Designing a minibinder against a DUF6508 domain

A phenylalanine on a helix of the target stood out at this binding site, with aliphatic side chains nearby and charged ones around the margins. The target was a DUF6508 domain-containing protein from Bacillota, and the binder was a helical miniprotein of 91 residues. Every structure and outcome described here was computed, and none was measured.

Target sequence: MPYVNYGREAITFEKAVYKFVDEHPEYDMKNYGEILEKVGIEWGINSMESAIVDDLDARTVLALLIGAIRADRFCEGALLGFMKSGAIQRWLVRLKELDL

Starting binder: LNPQQIVFAMLLDLVARVIGPGGEARAARIVFEEANSDEVKAFKRSYIEARRRNPGGNKIIHALGLAVLDELIEAAKERDAEEAERRRHHH

A model of the two together, with the target as the first chain:
Amino acid sequence: MPYVNYGREAITFEKAVYKFVDEHPEYDMKNYGEILEKVGIEWGINSMESAIVDDLDARTVLALLIGAIRADRFCEGALLGFMKSGAIQRWLVRLKELDL
Amino acid sequence: LNPQQIVFAMLLDLVARVIGPGGEARAARIVFEEANSDEVKAFKRSYIEARRRNPGGNKIIHALGLAVLDELIEAAKERDAEEAERRRHHH
């Protein structure tokens, strides 16, 4: 495995998100970029890290998670960066708030 | 804890809150790798049962919680096996 920056936890998180997406095609995650664009979130690390999630629905927050995971294909370590900045954590908190 | 571990600990805290009283203490033992594989399996069963009784929460957090617990069970099994091998070596 040439990808040495990620431990078991990050790999498991990625797999869990992709499994959920595969099992729930109604979220339409192949279009995650368009979903983000509709709420004014540009594709890019800085834009996604600064995104205000207080009014976003579960589908849009899932698009942020997918976007962060797929960003690693273009910028090695991007997912770790989103974890370090606290962005992933804020998005998970928002998903929990949508529990109501 | 490194950033990936912080995300896992956070997901476990969300799971622990669903379980109710005692869940946080059990989750802490899991996060700090003090729980053996049977304890982590029991925690997962408690979560599944609690979710069945209180089906609030979106499906995404539930799926992530289960995936995290499955990985932590495998990690605990590895630690159990390492401990057993170490005891054989010294005893």

In the starting model, binder helix 1 lay against target residues including F13, M83 and L92, while helix 4 covered the target's A16, F20 and L95. All mutations were in the binder. Each variant was compared with the parent sequence, meaning the best design up to that point.

1. E78Y was disfavored by the calculation. On helix 4, binder E78 had formed a salt bridge with target R8, whereas tyrosine found no stable partner. Losing that charge pair was the likely cost, and the parent sequence was kept.

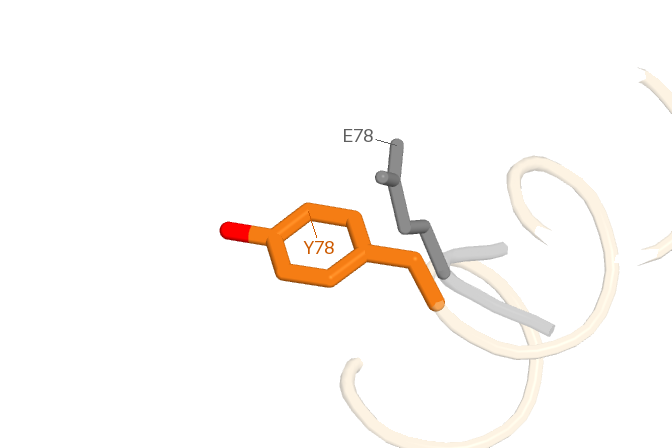
E78Y with the old binder laid onto the new pose, old side chain gray and new orange; target residues, blue in these close-ups, are too distant to be drawn here. Throughout, dashed lines are the polar contacts of just the one model drawn; the text counts only contacts that most of the models share.

2. Q4F/L14M was predicted to improve binding and became the parent sequence. On helix 1, F4 kept the glutamine's contacts with target A10, L80 and M83 and added E9 and L79. M14 lay against target K96, as leucine had. An aromatic ring plausibly suited the largely nonpolar patch around position 4, though neither mutation was tested alone.

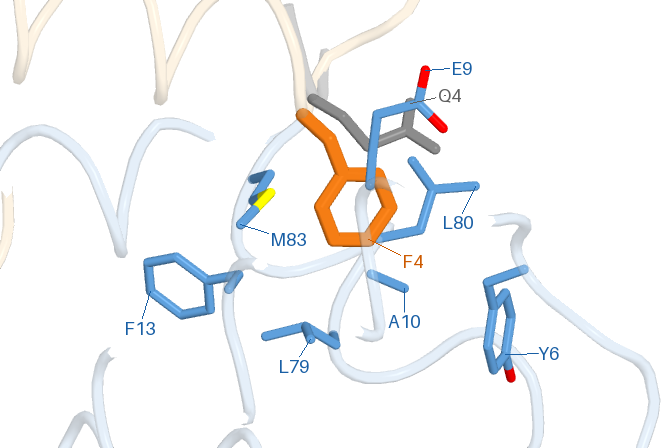
Q4F among target A10, L79, L80 and M83.

3. N2S/F4K/I61N/L64A was strongly disfavored and set aside. No reliable complex could be modelled. In the parent sequence, N2 had hydrogen-bonded to target E9, F4 had filled its nonpolar patch, I61 had touched target L92, L95 and K96, and L64 had met target V17 and F20. Making three hydrophobic residues charged, polar or small probably removed too much packing.

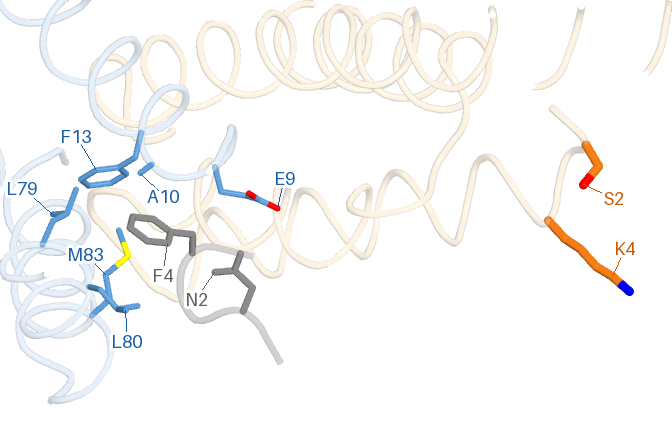
F4K and N2S laid onto the earlier design's pose, near target E9, L80 and M83.

4. L64P/A75G was predicted to impair binding severely, gave no trustworthy pose and was dropped. L64 had rested on target V17 and F20, while A75 had only grazed target R8. Proline interrupts backbone hydrogen bonding and glycine adds flexibility, so helix 4 itself may have suffered.

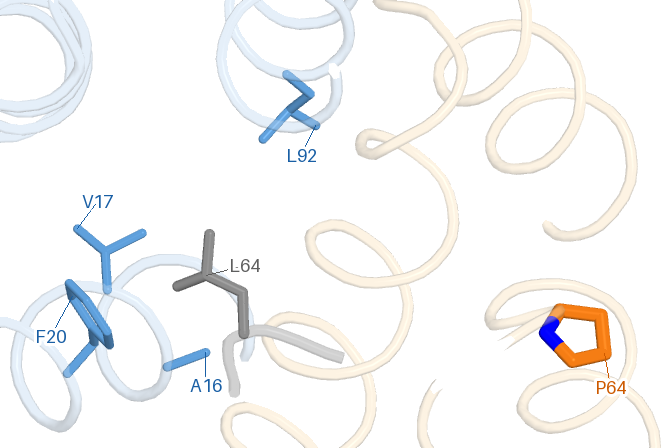
L64P laid onto the earlier design's pose, beside target V17 and F20.

5. V7T/M10L left predicted binding essentially unchanged and was not adopted. On helix 1, T7 still touched target F13 and M83, but lost I88 and now hydrogen-bonded to Q89. L10 added target L92 to the methionine's contact with Q89. The gains and losses may have cancelled.

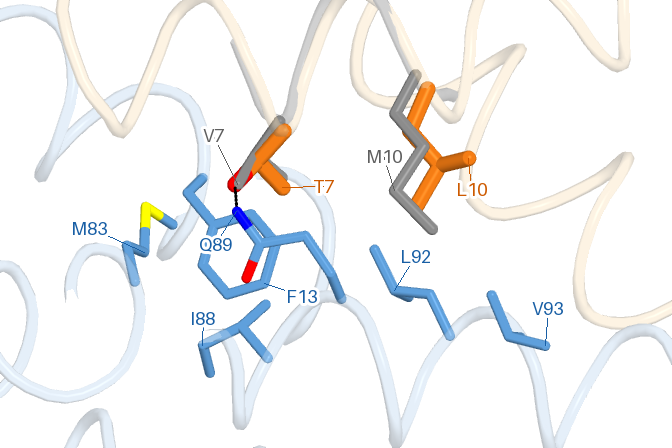
V7T and M10L near target F13, M83, Q89 and L92.

6. The calculation disfavored F8Y/I60V, so the parent sequence stayed. Y8 kept the phenylalanine's contacts with target E9, T12 and F13 and added a hydrogen bond to the E9 backbone. The shorter V60, on helix 4, retained target F20 and L95 but lost both packing and a backbone hydrogen bond with D99. Those losses may have outweighed the new bond.

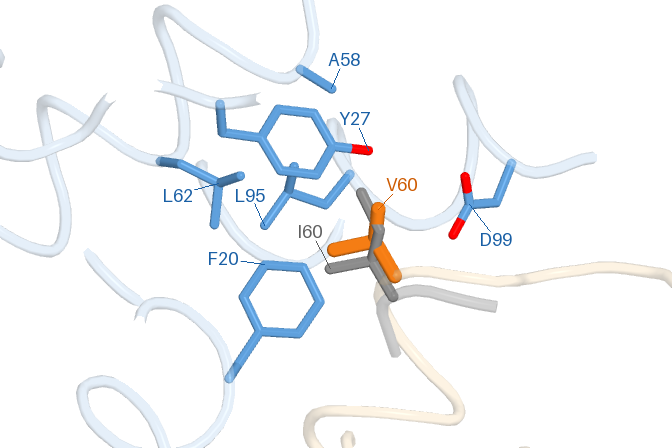
I60V with target F20, L95 and D99.

7. N2R/L64K/A67T/A75S was heavily disfavored and discarded, with no dependable pose to inspect. It altered the binder residues that had hydrogen-bonded to target E9, covered V17 and F20, touched A16 and brushed R8, respectively. Placing a lysine charge on the hydrophobic surface under position 64 was a plausible cause, but it was not isolated.

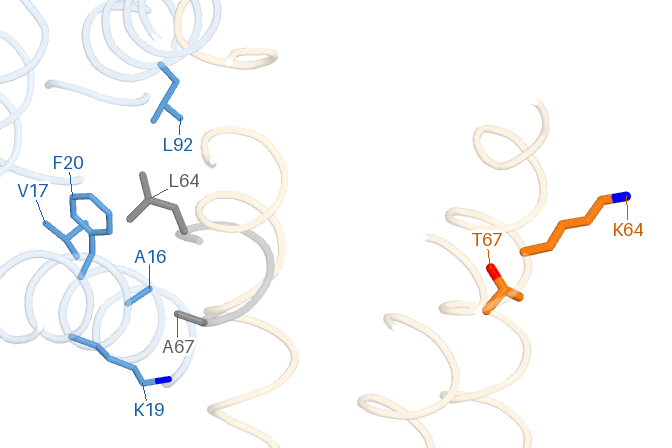
L64K and A67T laid onto the earlier design's pose, near target A16, V17 and F20.

8. E74D/A75Q made no appreciable difference to predicted binding, and the parent sequence was retained. Both helix 4 residues had been at the limit of contact with target R8. D74 fell out of reach, while Q75 lay against R8 and hydrogen-bonded to target T12. Such exposed polar contacts may gain little over contact with water.

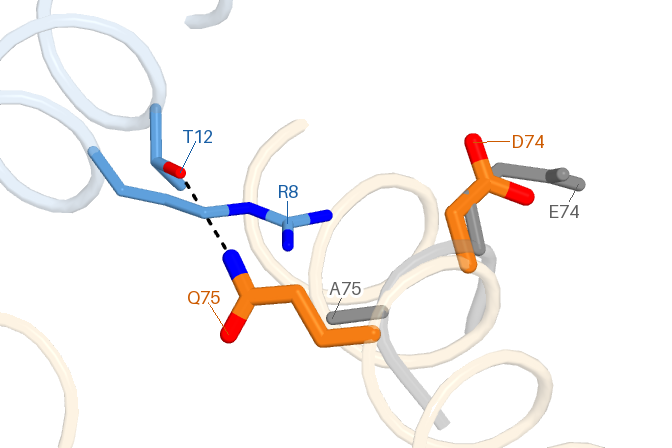
A75Q and E74D beside target R8 and T12.

9. I6E was favored by the calculation and carried forward. The helix 1 isoleucine had made no lasting target contact, and glutamate only skimmed target Q89, which hardly explained the gain. Elsewhere, binder M10 reached target L92, L11 reached F13 and D13 formed a salt bridge with K96, although a few contacts were lost. The effect may have been indirect, through a shift in how the binder sat.

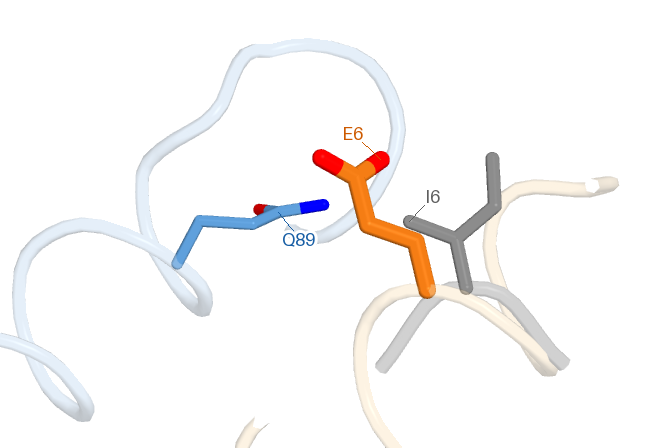
I6E next to target Q89.

10. For D13W/I60W/V68S/E78Q, binding was predicted to be greatly impaired, and the variant was rejected. No credible pose emerged. D13 had paired with target K96, I60 had fitted among target F20, Y27, A58 and R59, V68 had touched target A16, and E78 had by then only grazed target R8. The lost salt bridge and crowding by tryptophan at position 60 were both possible causes.

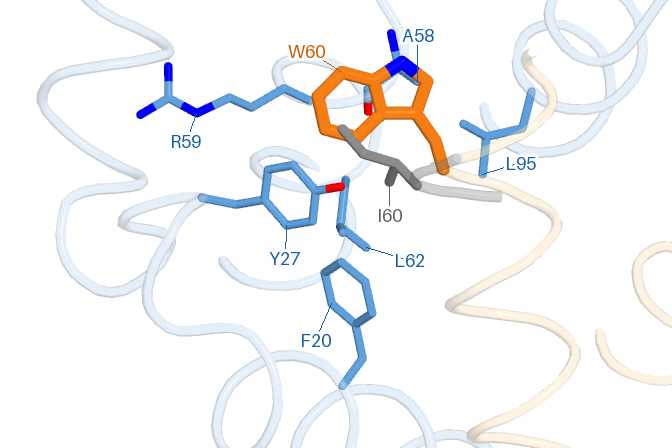
I60W laid onto the earlier design's pose, among target F20, Y27, A58 and R59.

11. I61V/A67S was predicted to improve binding and became the parent sequence. On helix 4, V61 kept target L95 and D99 while giving up L98. S67 preserved the alanine's contacts with target K19 and F20 and added a hydrogen bond to the F20 backbone. A small hydroxyl side chain may have suited this close approach, though the two effects were not separated.

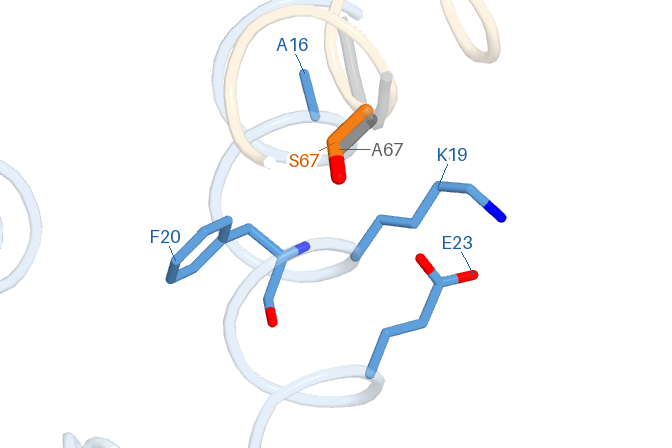
A67S against target K19 and F20.

12. The calculation strongly disfavored L11P/N58Q, which was not kept. L11 had lain on target F13 and L92, whereas proline held no steady contact and probably distorted helix 1. In the loop, Q58 still touched target D99 but lacked the backbone hydrogen bond that N58 had made to it. The salt bridge from binder D13 to target K96 also disappeared.

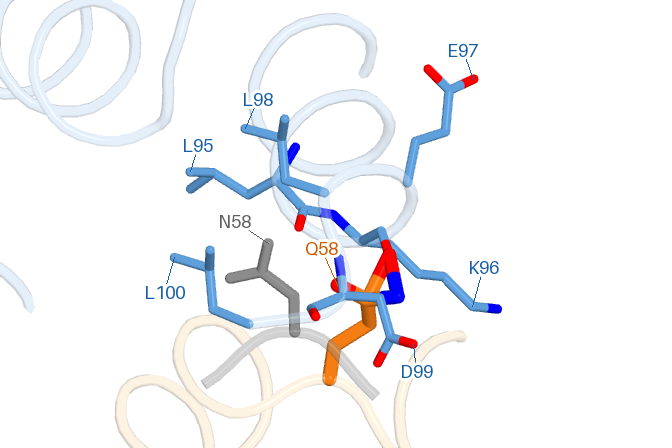
N58Q near target D99, with the old binder laid onto the new pose.

13. L11E/E71K was predicted to impair binding sharply, leaving the parent sequence in place. E11 scarcely reached the target's F13 and L92, nonpolar partners ill suited to a carboxylate. On helix 4, E71 had lain against target K15 and A16, while K71 touched T12 and brought a positive charge close to K15. Lost packing and repulsion could both have contributed.

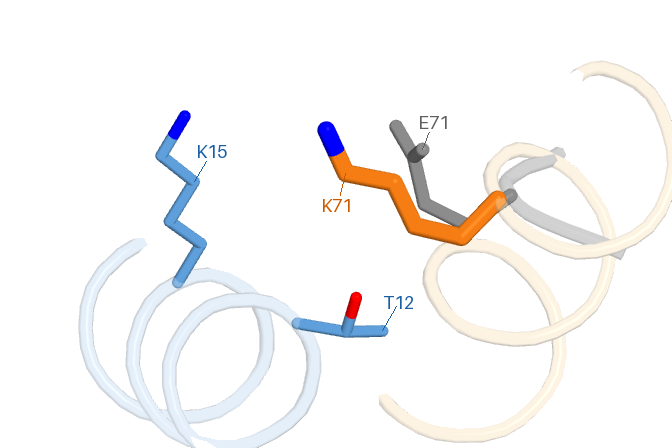
E71K near target T12 and K15, with the old binder laid onto the new pose.

14. F32R/E33G/L64F/K77E was favored and taken forward as the parent sequence. L64 had by then touched only target F20, whereas F64 reached V17, F20, L62, L65 and L95. E33G removed a negative charge near target E9, and positions 32 and 77 made no steady contact before or after. Binder R17 also gained a salt bridge with target D99. Better filling of the hydrophobic pocket was an attractive explanation, but no variant isolated it.

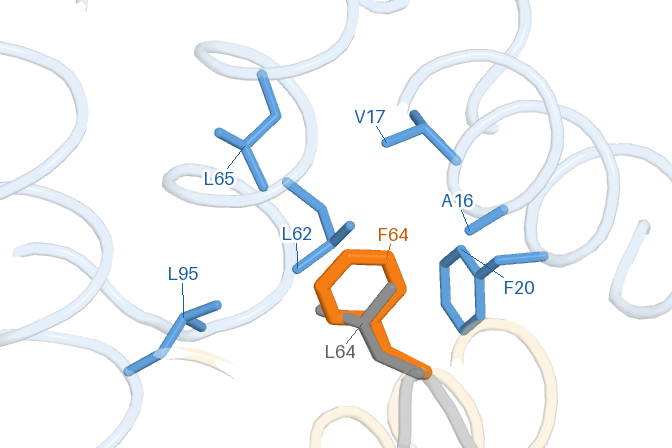
L64F among target V17, F20, L62, L65 and L95.

15. V61K/E82W was strongly disfavored by the calculation and abandoned. K61 kept the valine's contacts with target L95 and D99, adding a salt bridge to D99 and hydrogen bonds to the target backbone. However, binder R17 and R51 both lost their salt bridges to D99, suggesting that lysine had displaced them. At the far end of helix 4, W82 gave up the glutamate's salt bridge with target R8 and found no replacement.

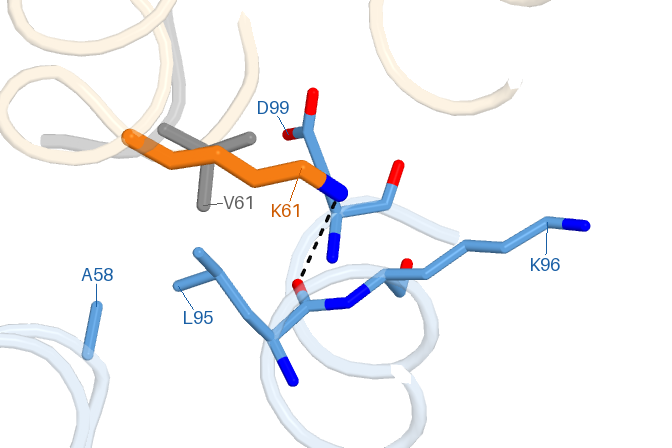
V61K beside target L95, K96 and D99.

16. F4Y/V18I/I60E/D80E was predicted to impair binding and was not retained. Y4 kept target A10 and M83 and gained L80, but lost Y6, E9 and L79. E60 touched only target Y27, where isoleucine had also met F20, A58, R59 and L62. Position 18 remained marginal to target D99, and position 80 stayed off the interface. Reduced packing at positions 4 and 60 was the likeliest explanation.

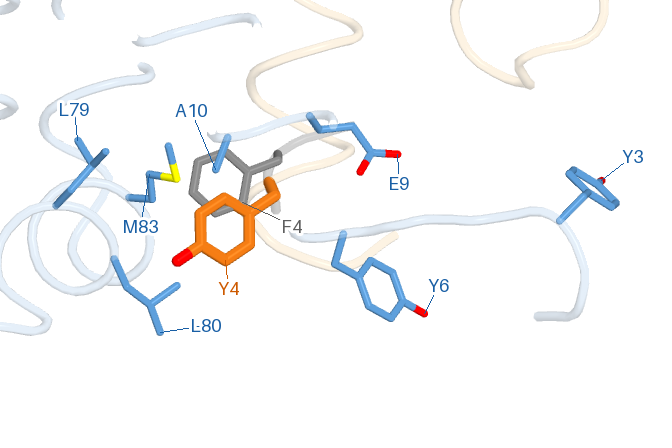
F4Y near target A10, L80 and M83.

The best design overall was variant 14, which carried Q4F/I6E/L14M/F32R/E33G/I61V/L64F/A67S/K77E. It was predicted to bind far better than the starting sequence, and its interface was modelled with confidence.

Final binder: LNPFQEVFAMLLDMVARVIGPGGEARAARIVRGEANSDEVKAFKRSYIEARRRNPGGNKIVHAFGLSVLDELIEAAEERDAEEAERRRHHH

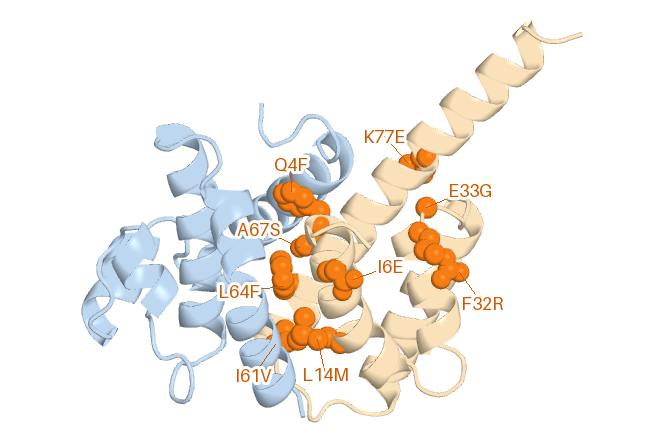
The final complex, with the target pale blue, the binder pale orange and side chains that differ from the start as orange spheres.

The predictions favored a binder with two hydrophobic faces, although most mutations came in groups and individual preferences remained inferences. On helix 4, they favored phenylalanine at 64 for the pocket around target V17, F20 and L62, isoleucine at 60, valine at 61 and a small serine at 67. On helix 1, they favored F4 against target A10, L79 and M83, with nonpolar residues at 7, 8, 10, 11 and 14 covering the surface from target F13 to L95. Glutamate was preferred to isoleucine at the peripheral position 6.

Around the rim, the favored designs had complementary charges: binder D13 for target K96, R17 and R51 for target D99, and an acid at 78 or 82 for target R8. The calculations argued against helical prolines, charges at the packing positions 4, 11, 60 and 64, lysine facing target K15, and new polar contacts gained at the expense of existing salt bridges.